The target was a YbhB/YbcL family Raf kinase inhibitor-like protein from Streptacidiphilus: MHRTTVRTAALVAPLLALAGCGSSSAPAQSSTPAAITLTSSAFADSQTIPTQYTCSGTGTIPPLSWTGVPKDTAWLALYMEDTSAADLTHWYTVEIPAGTTGVTEGQQPQGHIVTTYLPPCPEGGTEDDYVFTVYALPKGYSPTKIGKVIAFDPTGLHAHAIGEGTLTGTFYRKP

The starting design was a minibinder of 63 residues: MTKGEYMEKFMKDLEKYASDDDFDSILKRADLYAKFLQDLKANGGGDDKEIMKKYKEEMRKLQ

The site centered on the target's Gln108 to Gly124, a stretch of strand and loop offering exposed backbone and nonpolar side chains, with Leu88 and a loop around Thr58 nearby. All three binder helices touched the target. Each effect on binding described here came from a model that predicts structures, and neither structures nor outcomes were measured in a laboratory.

## Variant 1: position 52

The first variant had tyrosine in place of Met52, a helix 3 residue that rested against the target's Pro122 and Glu123. It was predicted to bind far worse than the start, which remained the running best. No reliable placement on the target emerged, leaving no contacts to explain the loss.

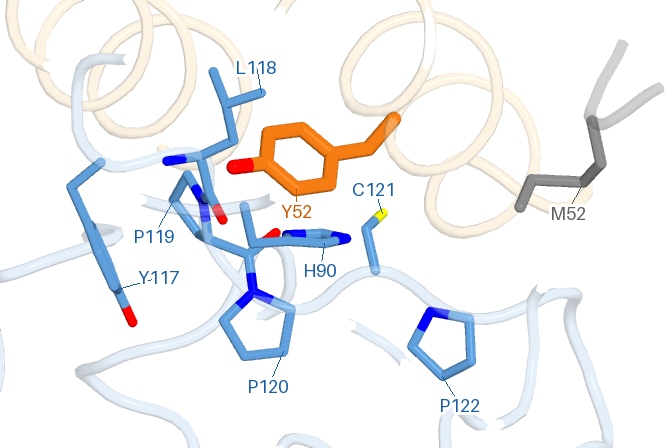
Tyrosine (orange) in place of Met52 (gray), overlaid on the earlier pose, with target residues (blue) including Cys121 and Pro122. These views use one predicted model apiece and draw its polar contacts as dashes; the discussion ignores those that don't recur across predictions.

## Variant 2: position 33

Lysine went in place of Tyr33 in helix 2, which lay against the target's Leu118 and Pro119 and hydrogen-bonded to the proline's backbone. Predicted binding was greatly reduced, and the substitution was dropped. The complex became uncertain, probably because a flexible, charged chain could not reproduce the ring's packing.

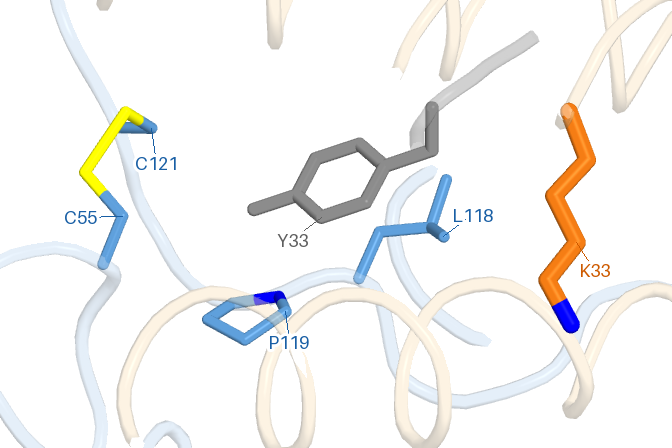
Lysine in place of Tyr33, overlaid on the earlier pose beside target Leu118 and Pro119.

## Variant 3: position 48

This variant carried lysine in place of Asp48. The loop aspartate formed a salt bridge with target Arg173 and a hydrogen bond to the Gly124 backbone, though it sat near the like-charged Glu123. The substitution was computed to be strongly unfavorable, with no dependable pose. Facing Arg173 with a positive charge likely cost more than any relief near Glu123.

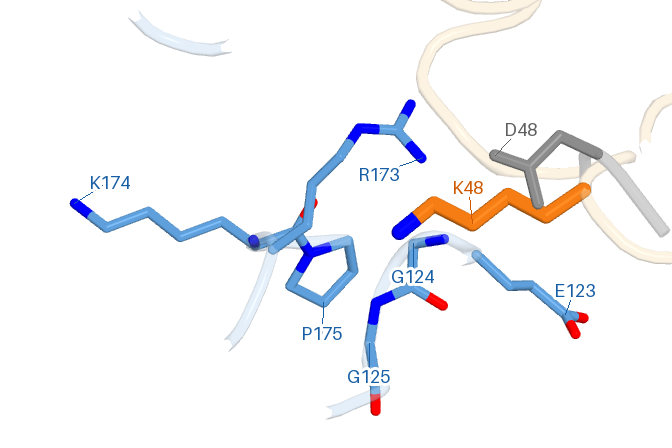
Lysine in place of Asp48, overlaid on the earlier pose beside target Glu123, Gly124 and Arg173.

## Variant 4: position 21

Tryptophan was tried in place of Asp21, a helix 2 residue that only grazed the target's Lys148 and Val149. The variant was predicted to bind much worse than the start. Its position on the target was unresolved, and the sparse original contacts did not explain so large an effect.

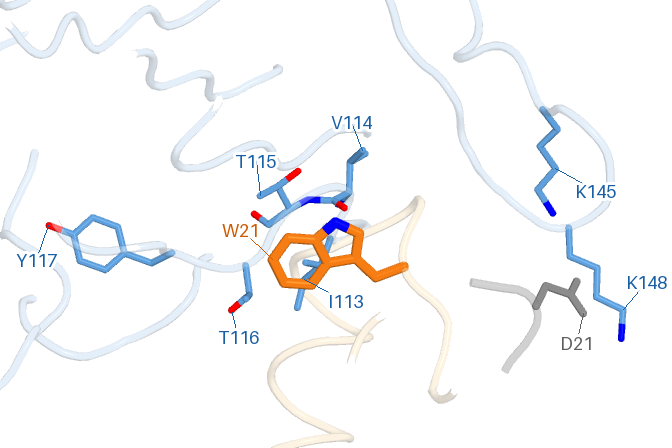
Tryptophan in place of Asp21, overlaid on the earlier pose with target Thr115, Lys145 and Lys148.

## Variant 5: position 17

Serine stood in place of Tyr17, a loop residue that touched target Gln108, Gln110 and Ile113 and hydrogen-bonded to the Gln108 backbone. Predicted binding was sharply reduced. No trustworthy arrangement was found, and serine was presumably too short to span the surface the ring had covered.

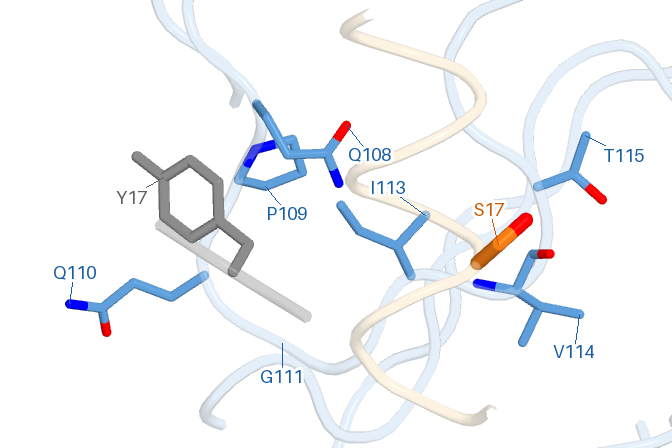
Serine in place of Tyr17, overlaid on the earlier pose beside target Gln108, Gln110 and Ile113.

## Variant 6: position 56

Next came aspartate in place of Lys56, which reached from helix 3 to the target's Ala85. This was computed to be highly unfavorable, and the binder could not be placed with confidence. Aspartate's poor helix propensity or its reversed charge may have mattered more than that contact.

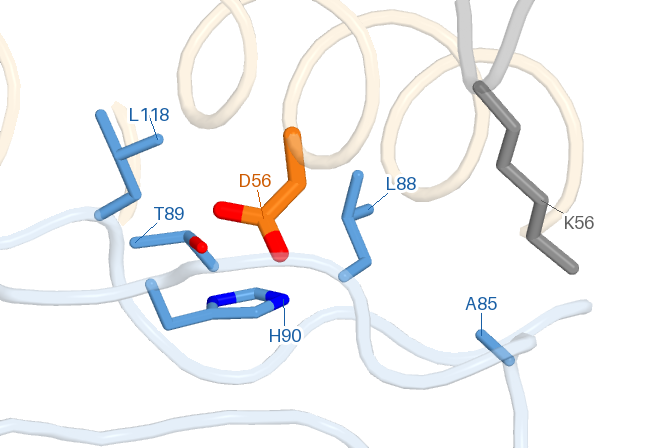
Aspartate in place of Lys56, overlaid on the earlier pose beside target Ala85 and Leu88.

## Variant 7: position 26

Methionine went in place of Ile26, a helix 2 residue seated against target Ile113. The variant was predicted to bind far worse, so the start was still the running best. The modelled pose was unreliable. Since both side chains are nonpolar, isoleucine's compact, branched shape may have been what suited the target strand.

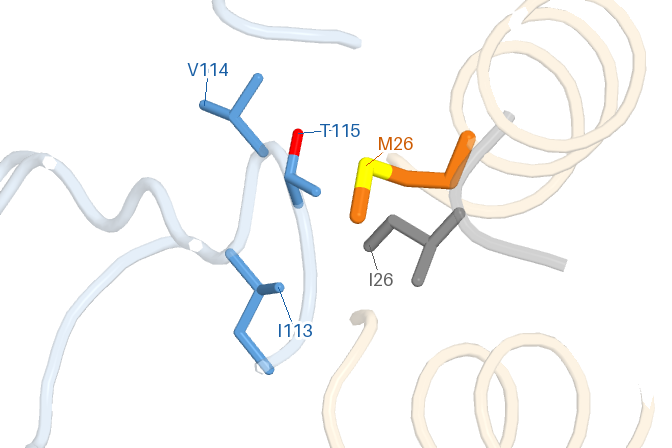
Methionine in place of Ile26, with target Ile113, Val114 and Thr115.

## Variant 8: position 55

This variant had phenylalanine in place of Tyr55, whose ring in helix 3 met the target's Leu88. Predicted binding was greatly improved, and the variant became the running best. Phe55 kept the Leu88 contact, while binder Arg29 gained packing against target Thr115. Removing the hydroxyl plausibly spared a polar group from burial beside a nonpolar side chain.

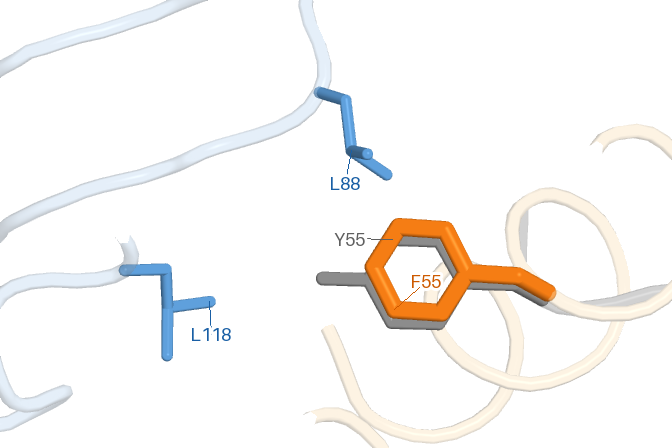
Phenylalanine in place of Tyr55, with target Leu88 and Leu118.

## Variant 9: position 29

With Phe55 carried forward, tyrosine was put in place of Arg29. This helix 2 arginine hydrogen-bonded to the target's Val114 backbone and Thr115, and lay along Thr115 and Phe152. The substitution was computed to be very unfavorable and was not kept. No convincing complex resulted, suggesting that a rigid ring could not match arginine's reach and hydrogen bonding.

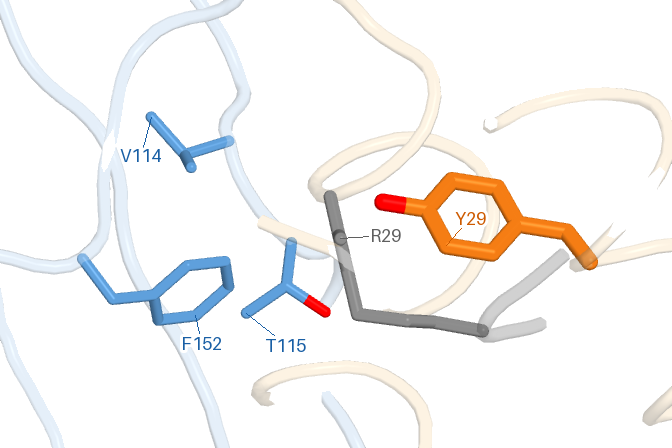
Tyrosine in place of Arg29, overlaid on the earlier pose beside target Val114, Thr115 and Phe152.

## Variant 10: position 52

Tyrosine in place of Met52 was tried again, now alongside Phe55, where the methionine still touched target Pro122 and Glu123. The variant was predicted to bind better and became the running best. Tyr52 kept both partners; elsewhere, binder Tyr33 gained contact with target Cys121, and binder Lys56 left target Ala85. The ring may have offered the proline a broader face. Only position 55 distinguished this design from variant 1, so the benefit depended on that neighbor, about one helical turn away.

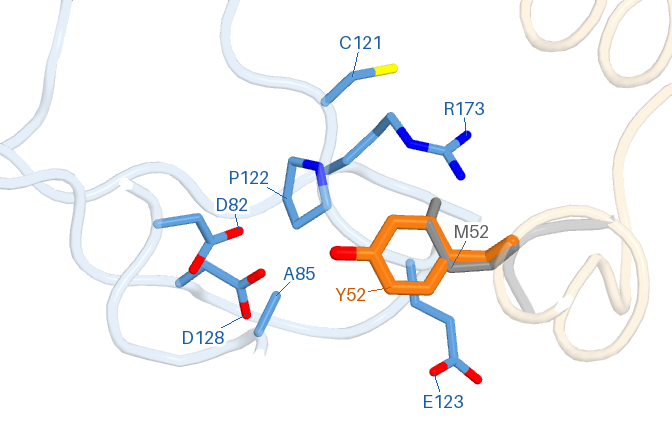
Tyrosine in place of Met52, with target Cys121, Pro122 and Glu123.

## Variant 11: position 9

On the design holding Tyr52 and Phe55, leucine went in place of Lys9, which leaned from helix 1 onto target Thr58 and Gly59. Predicted binding was severely reduced, and the pose became uncertain. A long chain with a polar tip probably suited this loop's exposed backbone better than a branched hydrocarbon.

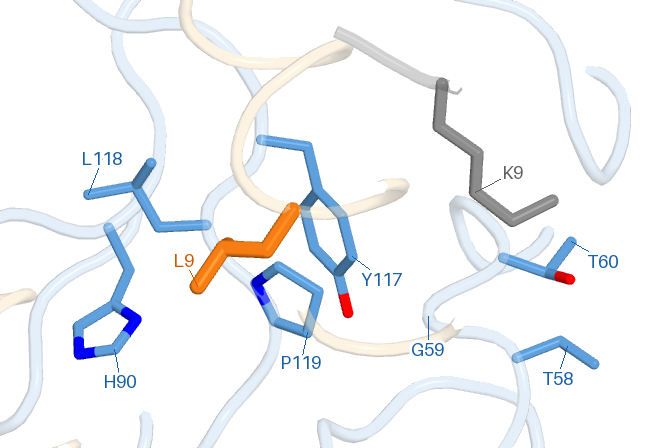
Leucine in place of Lys9, overlaid on the earlier pose beside target Thr58 and Gly59.

## Variant 12: position 49

Arginine stood in place of Lys49, a helix 3 residue touching the target's Glu123. This variant was predicted to bind worse than the running best and was set aside. Arg49 kept both the charge and the partner, so the contacts did not account for the decline.

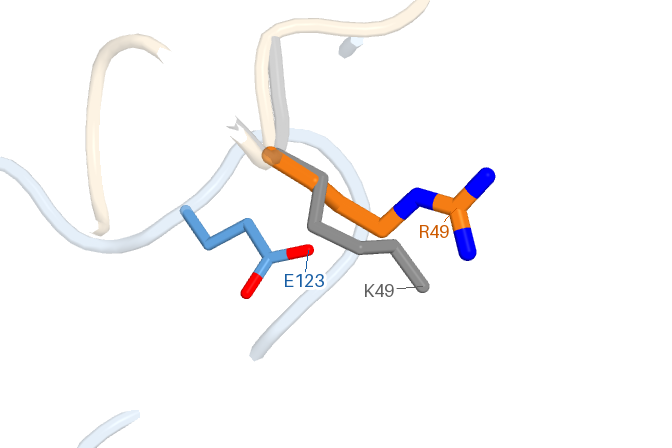
Arginine in place of Lys49, with target Glu123.

## Variant 13: position 40

Methionine was tried in place of Leu40, which sat in helix 2 against target Arg173. The substitution was computed to be strongly unfavorable. Met40 touched target Cys121 instead, and binder Asp22 lost a hydrogen bond to the backbone of target Ile150. A change at the far end of the same helix suggested that its seating had shifted.

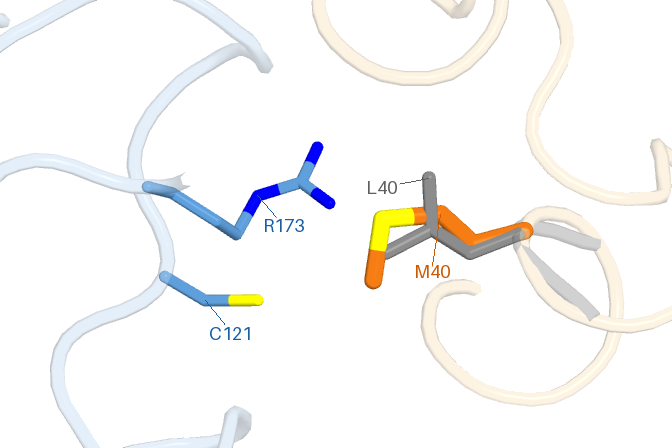
Methionine in place of Leu40, with target Cys121 and Arg173.

## Variant 14: position 17

Glycine went in place of Tyr17, which in the running best covered target Gln108, Pro109, Gln110 and Ile113. The variant was predicted to bind far worse and had no well-defined placement. As with serine, loss of the broad aromatic surface was the likely cause.

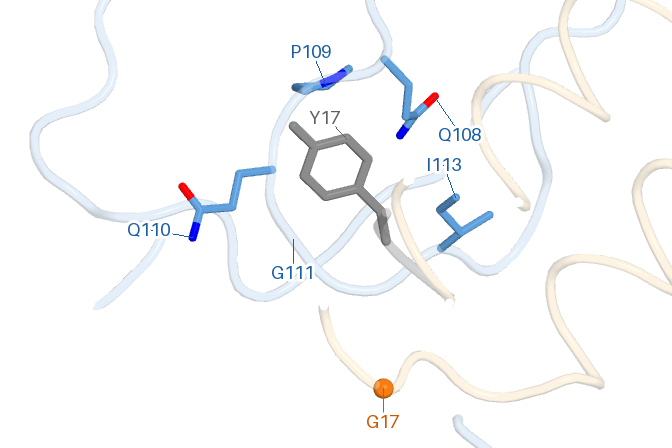
Glycine in place of Tyr17, overlaid on the earlier pose beside target Gln108, Pro109, Gln110 and Ile113.

## Variant 15: position 52

This variant carried lysine in place of Tyr52, whose ring lay on target Pro122 and Glu123. Predicted binding was greatly reduced, so tyrosine stayed. No credible pose remained. Although lysine might have paired with the glutamate, uncharged packing against the proline apparently mattered more.

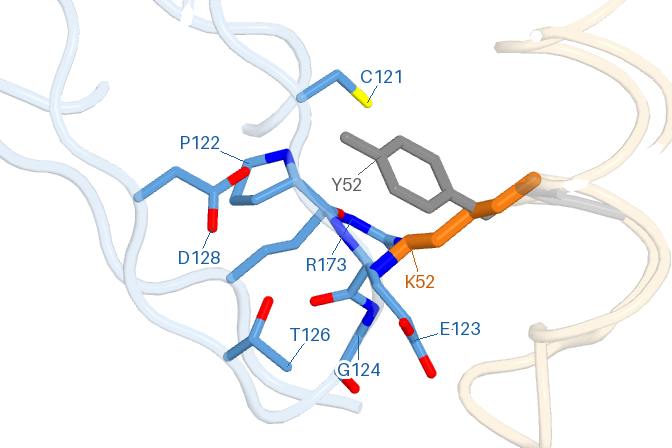
Lysine in place of Tyr52, overlaid on the earlier pose beside target Pro122 and Glu123.

## Variant 16: position 13

Glycine was put in place of Asp13, a helix 1 residue in contact with target Gln108. Relative to the running best, this was computed to be highly unfavorable. Gly13 made no consistent contact, and binder Leu40 lost its packing against target Arg173. Glycine may also have loosened the helix.

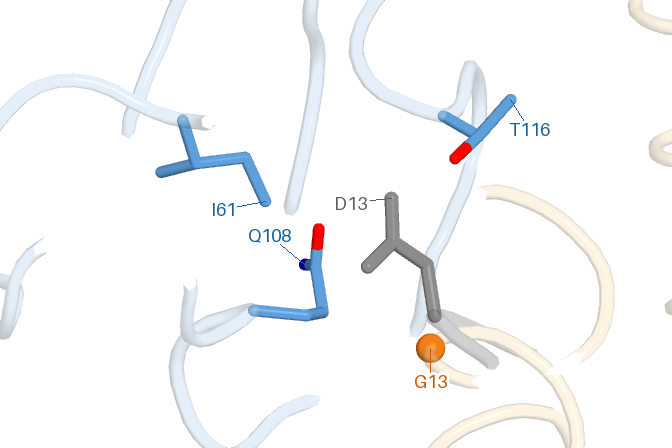
Glycine in place of Asp13, with target Ile61, Gln108 and Thr116.

## Variant 17: position 29

Asparagine went in place of Arg29, which hydrogen-bonded to the target's Val114 backbone and rested on Thr115. The variant was predicted to bind much worse and was not kept. Its placement was uncertain. Asparagine can donate hydrogen bonds but was probably too short to reach the strand.

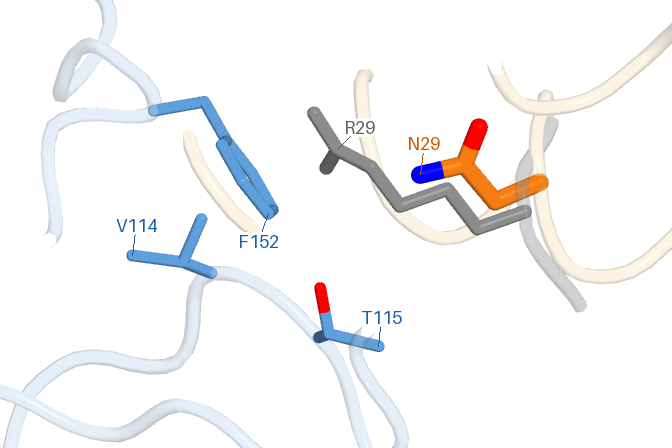
Asparagine in place of Arg29, overlaid on the earlier pose beside target Val114, Thr115 and Phe152.

## The design and its site

The overall best was variant 10: MTKGEYMEKFMKDLEKYASDDDFDSILKRADLYAKFLQDLKANGGGDDKEIYKKFKEEMRKLQ

With tyrosine in place of Met52 and phenylalanine in place of Tyr55, it was predicted to bind far better than the start, through a confidently modelled interface.

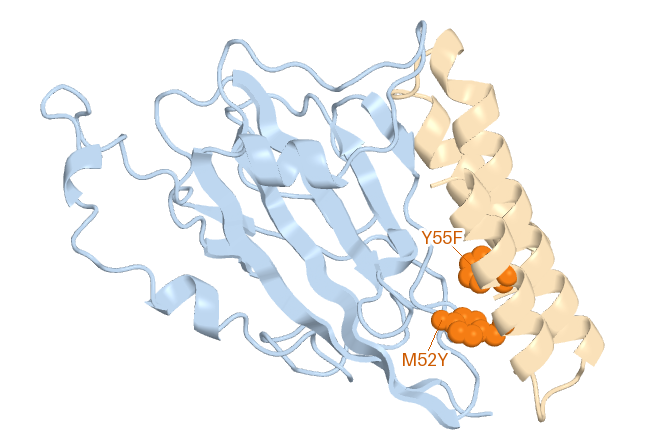
The whole final complex, with the target pale blue, the binder pale orange, and the substituted Tyr52 and Phe55 side chains as orange spheres.

The predictions favored aromatic rings at several binder positions: Tyr17 over target Gln108 to Gln110 and Ile113, Tyr33 on target Leu118 and Pro119, and Phe55, without a hydroxyl, on target Leu88. Tyr52 against target Pro122 was favored alongside Phe55 but not alongside Tyr55. Branched nonpolar side chains were preferred to methionine at binder positions 26 and 40, facing target Ile113 and Arg173.

Among polar binder residues, the predictions favored a long hydrogen-bond donor, Arg29, at the target's Val114 backbone and an acid, Asp48, opposite target Arg173. They also supported keeping the binder's Lys9, Asp13, Asp21, Lys49 and Lys56. They disfavored trading interface rings for small or charged residues, reversing the charge at position 48 or 56, and putting glycine at position 13 within helix 1.